# Changing a minibinder against a histidine phosphatase family protein

The target is a histidine phosphatase family protein from Rhodobacterales.

Target sequence: MTKRLILMRHAESGWKGSEVDDHDRCLTQQGVSDAHAGGAWLAKKAHLPDVALVSTSRRTRETLTAAQENMPDCAVGFLPELYLGSPGRLLSVLQQRSENTVMMIAHNPGIAALAAGLLAGRFPHPQFRTYPSGAISVIDFDLTSWSDIQPASGLATDFVIPSEF

Starting binder: MSFDWNELQKEIRIEQYRQKLIEHGLDPNNVKFIFEYFRDSDGRIVVELVKVPGSDIPIRDLI

Predicted starting complex, target first:
Amino acid sequence: MTKRLILMRHAESGWKGSEVDDHDRCLTQQGVSDAHAGGAWLAKKAHLPDVALVSTSRRTRETLTAAQENMPDCAVGFLPELYLGSPGRLLSVLQQRSENTVMMIAHNPGIAALAAGLLAGRFPHPQFRTYPSGAISVIDFDLTSWSDIQPASGLATDFVIPSEF
Amino acid sequence: MSFDWNELQKEIRIEQYRQKLIEHGLDPNNVKFIFEYFRDSDGRIVVELVKVPGSDIPIRDLI
Repeated sequence: MTKRLILMRHAESGWKGSEVDDHDRCLTQQGVSDAHAGGAWLAKKAHLPDVALVSTSRRTRETLTAAQENMPDCAVGFLPELYLGSPGRLLSVLQQRSENTVMMIAHNPGIAALAAGLLAGRFPHPQFRTYPSGAISVIDFDLTSWSDIQPASGLATDFVIPSEF
Repeated sequence: MSFDWNELQKEIRIEQYRQKLIEHGLDPNNVKFIFEYFRDSDGRIVVELVKVPGSDIPIRDLI
């Protein structure tokens, strides 16, 4: 009946050195703190995923680890398809799921584009489209199956940035 | 229905770069965005360095 999507952008990440692998960038100290607080916010709001689908990058994995300190355990999938994934790539991953509440931890600009394209209207938060590090969207759908999800059909229940936790 | 996810992503990417320029004290209205695809050490396409005169905004701040 109601399916829920939780879209979290990884928390604040550090700078690359002179020889850098983007996949291995880690969270800053502030990023760890923000991810920890984001998990507490999810638990406080009872936005608890049945599964977390997480990009394989270090910064998305570290975001999950910090957030889960304040959340009950859930199933976790680490998916290379989510790393710097387009909104279409992220959507195709979601369409294969059967869980009622799915969390995705991924990257801009794809995660912001997916959130915006799934909404039935415009969300009034001034940073919704810029989607800062650590931002979380909670979007509800009246769906029997994720494979039936359509653009512009979701209701944004929440959007929050780390300063608002 | 024919929803254009690619065009939406491009719009959002431009908005995100404009906001980043503003945060660094730059005027985004004098910028022509050129999207250049670069690969990281894993071979993945990392979408772009934006060419902006007088700015060297690291690509990883945007992803």

All structures and binding outcomes here are computed, and none has been checked by experiment.

## 1. Q9Y+R44Y

On the binder's first helix, Q9 rests against target P87, P109 and A113. On its second strand, R44 touches target Y83 and hydrogen-bonds to the P80 and Y83 backbones, close to positively charged R89. With both changes, the binder is predicted to grip more tightly than the starting design, and this variant becomes the baseline.

Y9 keeps only target P109, Y44 meets target G88, and binder D42 gains a salt bridge to R89. Relief of charge repulsion may help, though either tyrosine could be responsible.

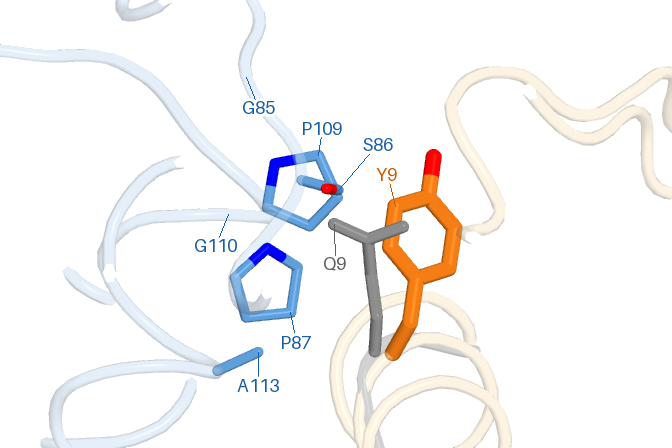
Q9Y, with the old side chain gray, the new one orange, and target residues including P87, P109 and A113 blue. The close-ups each come from a single predicted structure, whose polar contacts are dashed; the text counts only contacts that most of the models share.

## 2. L8W+D40G

Binder L8 lies against target A113 and A116, while D40, on the first strand, forms a salt bridge with target R89. The modeled complex suggests much looser binding than the baseline's.

W8 reaches further, to target G117 and R129, but the bridge from binder E11 to R129 disappears, and G40 makes no stable contact. The lost charge pairs may outweigh the extra surface covered.

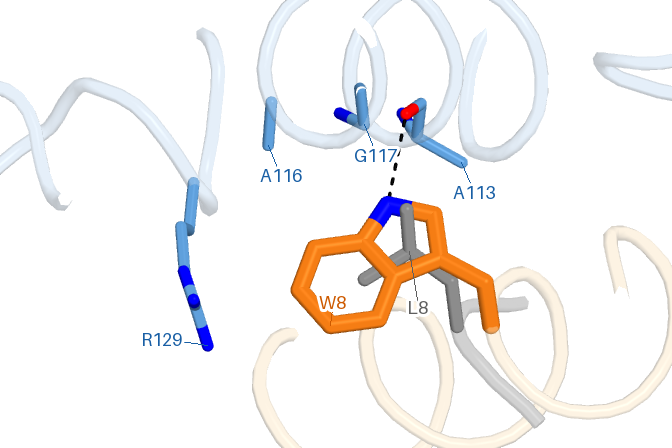
L8W beside target A113, A116, G117 and R129.

## 3. E15D+D40W

The binder's helical E15 leans on target R129 and pairs with its charge, and D40 pairs with R89. This variant is expected to bind less avidly than the baseline.

The shorter D15 keeps the bridge but loses the packing, and W40 finds no lasting partner. Either loss could explain the decline.

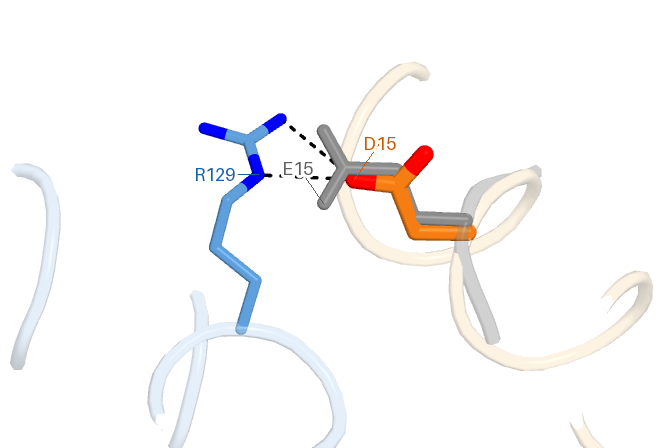
E15D beside target R129.

## 4. I12V+Q16W+I45G

Binder I12 touches target A113 and R129, and I45 grazes S86. Binder Q16 nestles against target N108, P109 and T130, hydrogen-bonding to N108 and the backbones of R129 and T130. The predicted outcome is a large decline from the baseline.

No reliable bound arrangement emerges, so there are no new contacts to read. Tryptophan plausibly fits Q16's polar niche badly, and glycine may also destabilize the second strand.

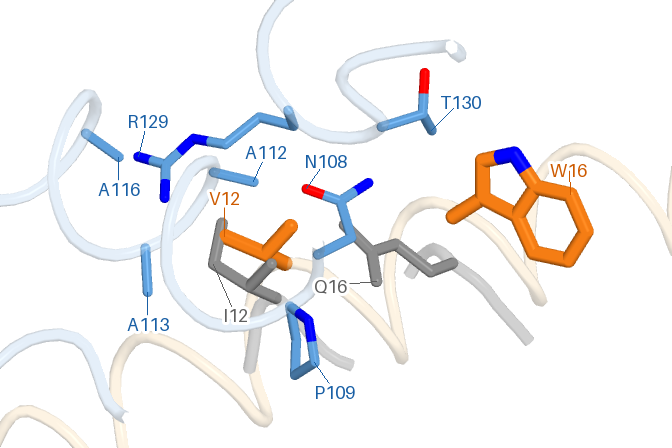
Q16W and I12V near target N108, A113, R129 and T130.

## 5. Y9E+Q16D+D42Y

Binder Y9 touches target P109, Q16 holds its hydrogen-bond network, and loop residue D42 pairs with target R89. According to the model, these changes likely weaken binding greatly relative to the baseline.

E9 touches target P87, P109 and A113, but D16 only brushes T130 and Y42 has no stable contact. Aspartate is probably too short to replace glutamine, and its side chain cannot donate the same hydrogen bonds.

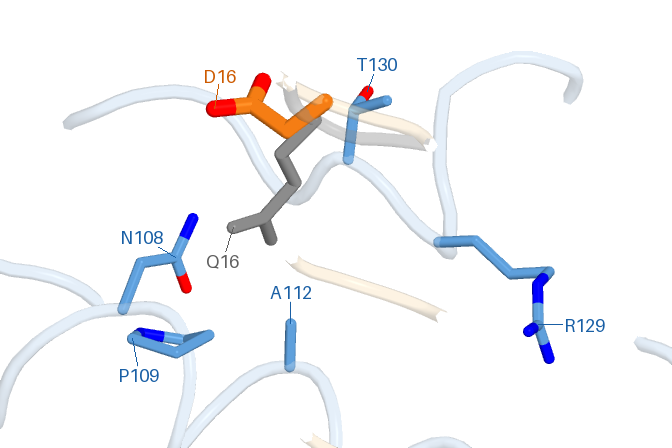
Q16D near target N108, R129 and T130.

## 6. W5V+V46P

Binder W5 sits in a hydrophobic patch formed by target P87, L91, L114, G117, L118 and P151, while strand residue V46 skims S86. The variant is predicted to associate far less readily than the baseline.

The model cannot place this binder with confidence. Valine probably leaves much of the patch uncovered, but proline could also disrupt the strand's backbone hydrogen bonding.

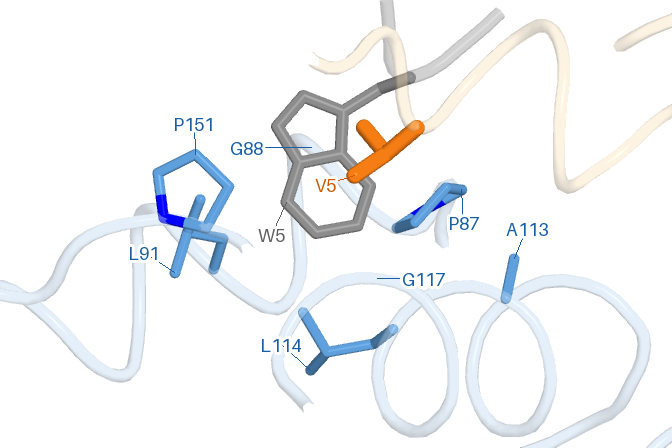
W5V among target P87, L91, L114 and P151.

## 7. L8I+P53I

Binder L8 touches target A113 and A116, whereas loop residue P53 has no regular partner on the target. Once changed, the binder is expected to grip about as tightly as the baseline, which is retained.

I8 keeps target A113 alone, and I53 remains unengaged. Position 8 seems to tolerate a similarly sized hydrophobic residue.

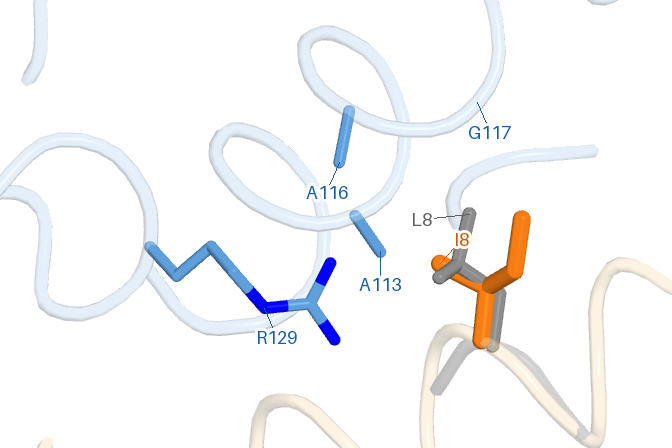
L8I near target A113 and A116.

## 8. Y44R+R60S

Binder Y44 rests on target G88, and loop residue R60 has no stable contact in the baseline. The modeled complex points to tighter binding, and both changes enter the baseline.

The restored R44 touches target G88 despite the nearby charge of R89, while S60 stays free. Binder Y9 picks up target P87, I12 regains A112, and S41 hydrogen-bonds to R89. These indirect gains may explain the improvement, and they cast doubt on charge relief as the explanation for the first variant.

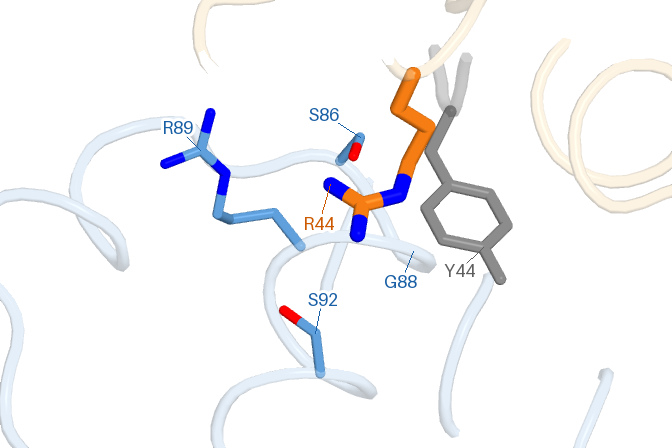
Y44R near target G88 and R89, with the old binder overlaid on the new pose.

## 9. F3V+I12V+D40S

Just before the binder's helix, F3 covers target G117 and P151. Binder I12 touches target A112, A113 and R129, and D40 pairs with R89. The model says this variant should bind far less avidly than the baseline.

V12 keeps its partners, but V3 retains only target P151. S40 lets go of target R89, as do binder S41 and D42, suggesting that D40 helps hold this whole segment in place.

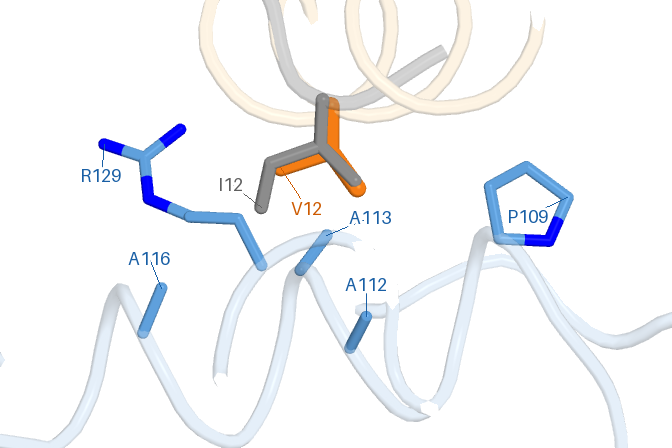
I12V near target A112, A113 and R129.

## 10. Y9F+Q16E

Binder Y9 lies against target P87 and P109, and Q16 hydrogen-bonds to target N108 and the R129 and T130 backbones. The computed result is a steep decline from the baseline.

F9 keeps both prolines and adds target G110. E16 retains N108 and gains a salt bridge to target R9, yet loses the backbone bonds. Glutamine's ability to donate hydrogen bonds probably matters more than the new charge pair, although Y9F may contribute.

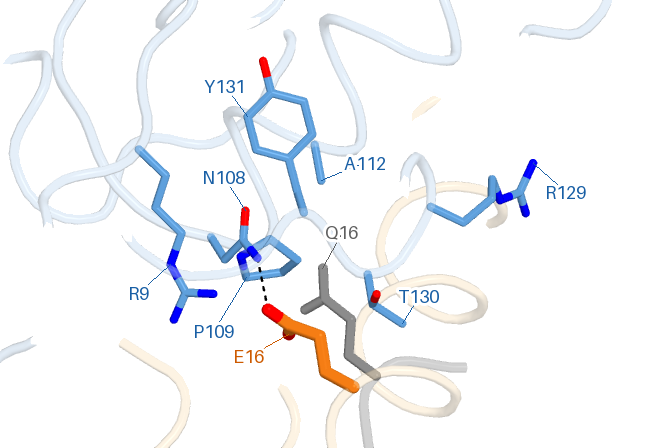
Q16E near target R9, N108, R129 and T130.

## 11. D42N+R44K

Binder D42 pairs with target R89, and R44 rests on neighboring G88. From what the model says, the changes likely diminish binding relative to the baseline.

Neutral N42 loses the bridge, while K44 leaves target G88 but stays near R89. Removing an attraction while keeping a repulsion is a plausible cause.

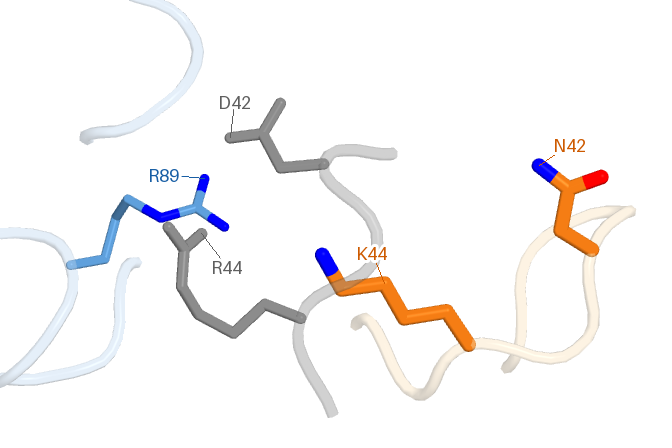
R44K and D42N beside target R89, with the old binder overlaid on the new pose.

## 12. E11D+E15A+R44H

Binder E11 and E15 both form salt bridges with target R129, and R44 touches G88. This variant is predicted to associate less readily than the baseline.

D11 only grazes target R129, A15 brushes T130, and H44 has no settled contact. Holding R129 appears to depend on reach as well as charge.

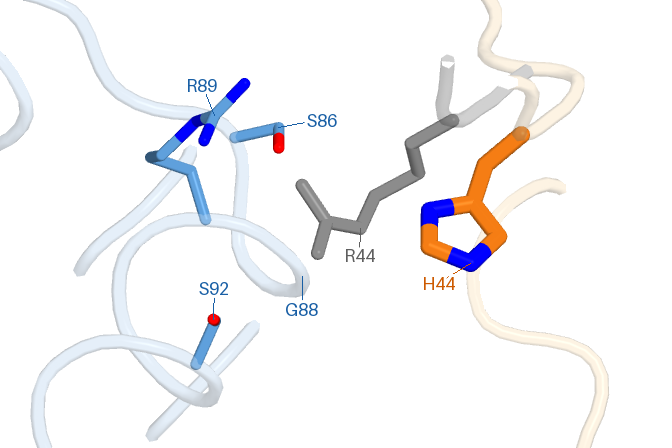
R44H near target S86, G88, R89 and S92.

## 13. E15A+D40F+R44A

Binder E15, D40 and R44 engage target R129, R89 and G88, respectively. With all three replaced, the predicted grip is much looser than the baseline's.

The alanines make only glancing contacts, F40 makes no lasting one, and binder S41 loses its bond to R89. Weakening the hold on both target arginines probably contributes.

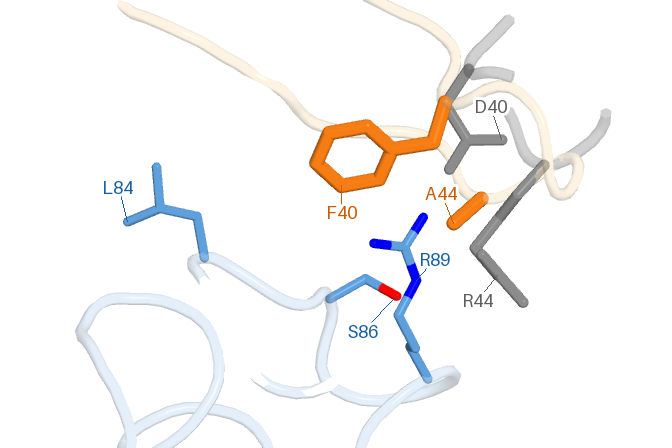
R44A and D40F near target L84, S86 and R89, with the old binder overlaid on the new pose.

## 14. L8D+I12L

Binder L8 and I12, a helical turn apart, together cover target A112, A113, A116 and R129. The model suggests that these changes loosen binding sharply against the baseline.

No trustworthy placement is found. Putting a carboxylate against nonpolar alanines is likely costly, though leucine's different branching at position 12 could also matter.

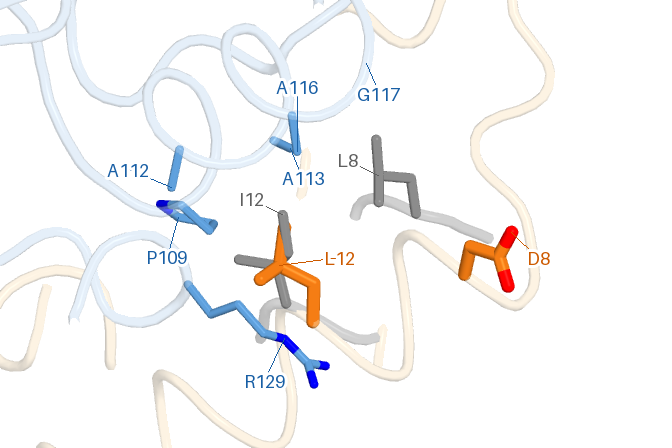
I12L and L8D near target A112, A113, A116 and R129.

## 15. R13W+H24N+I63H

On the binder's helix, R13 touches target P109 and H24 has no stable contact. Terminal I63 touches target L84 and hydrogen-bonds through its backbone to R25. The variant is expected to bind more avidly than the baseline, and replaces it.

W13 stays on target P109 and N24 remains free. H63 keeps target L84, switches its backbone bond to H10, and adds a hydrogen bond to the N108 backbone. Binder Y9 also spreads onto target S86, G110 and A113. The added bond and broader packing may both help, but no single change can be credited.

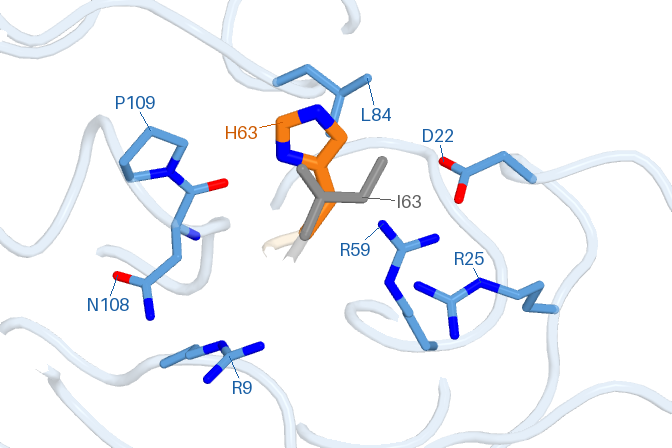
I63H near target R25, L84 and N108.

## 16. R44E+H63L

Binder R44 touches target G88, while H63 engages target H10, L84 and N108. The predicted outcome is essentially unchanged binding, so the baseline stays.

E44 has no stable partner. L63 keeps target L84 and loses the N108 bond, but its backbone bonds to H10, R25 and R59, perhaps compensating. Neither arginine at 44 nor histidine at 63 appears essential.

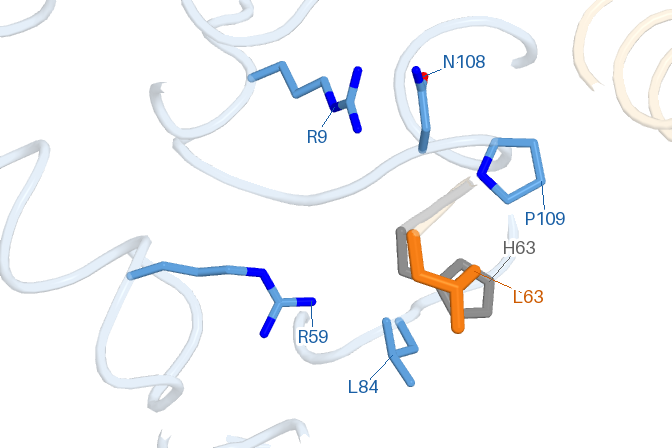
H63L near target R59, L84 and N108.

## The final design and what the target favors

The best design is variant 15, carrying Q9Y+R13W+H24N+R60S+I63H relative to the start. It is predicted to bind far better than the starting binder, with a confidently modeled interface.

Final sequence: MSFDWNELYKEIWIEQYRQKLIENGLDPNNVKFIFEYFRDSDGRIVVELVKVPGSDIPISDLH

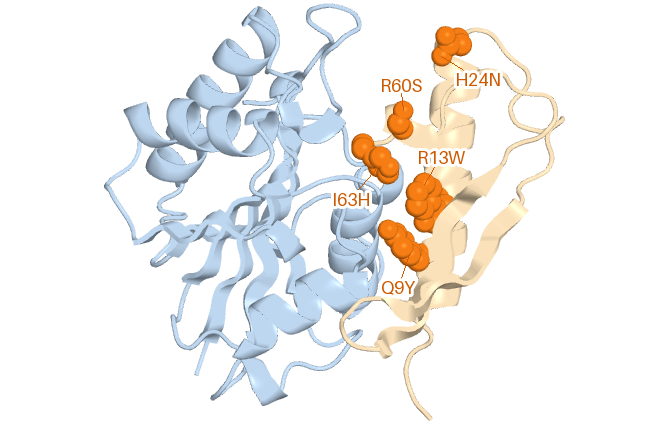
The final complex, with the target pale blue, the binder pale orange, and side chains that differ from the start as orange spheres.

Because every variant combines changes, preferences at single positions are inferences. The predictions favor a binder helix with a nonpolar face: W5, flanked by F3, in the target's hydrophobic patch, aliphatic residues at 8 and 12 over its alanines, and aromatics at 9 and 13 against target P109. Binder position 16 favors glutamine, whose amide links target N108 to the R129 and T130 backbones.

They also favor acids at the target's arginines, with binder E11 and E15 reaching R129, and D40 and D42, assisted by S41, holding R89. Binder position 44 is more permissive, and 63 accepts histidine or leucine against target L84. The models argue against shrinking W5, charging position 8, replacing Q16, or shortening or neutralizing those acids.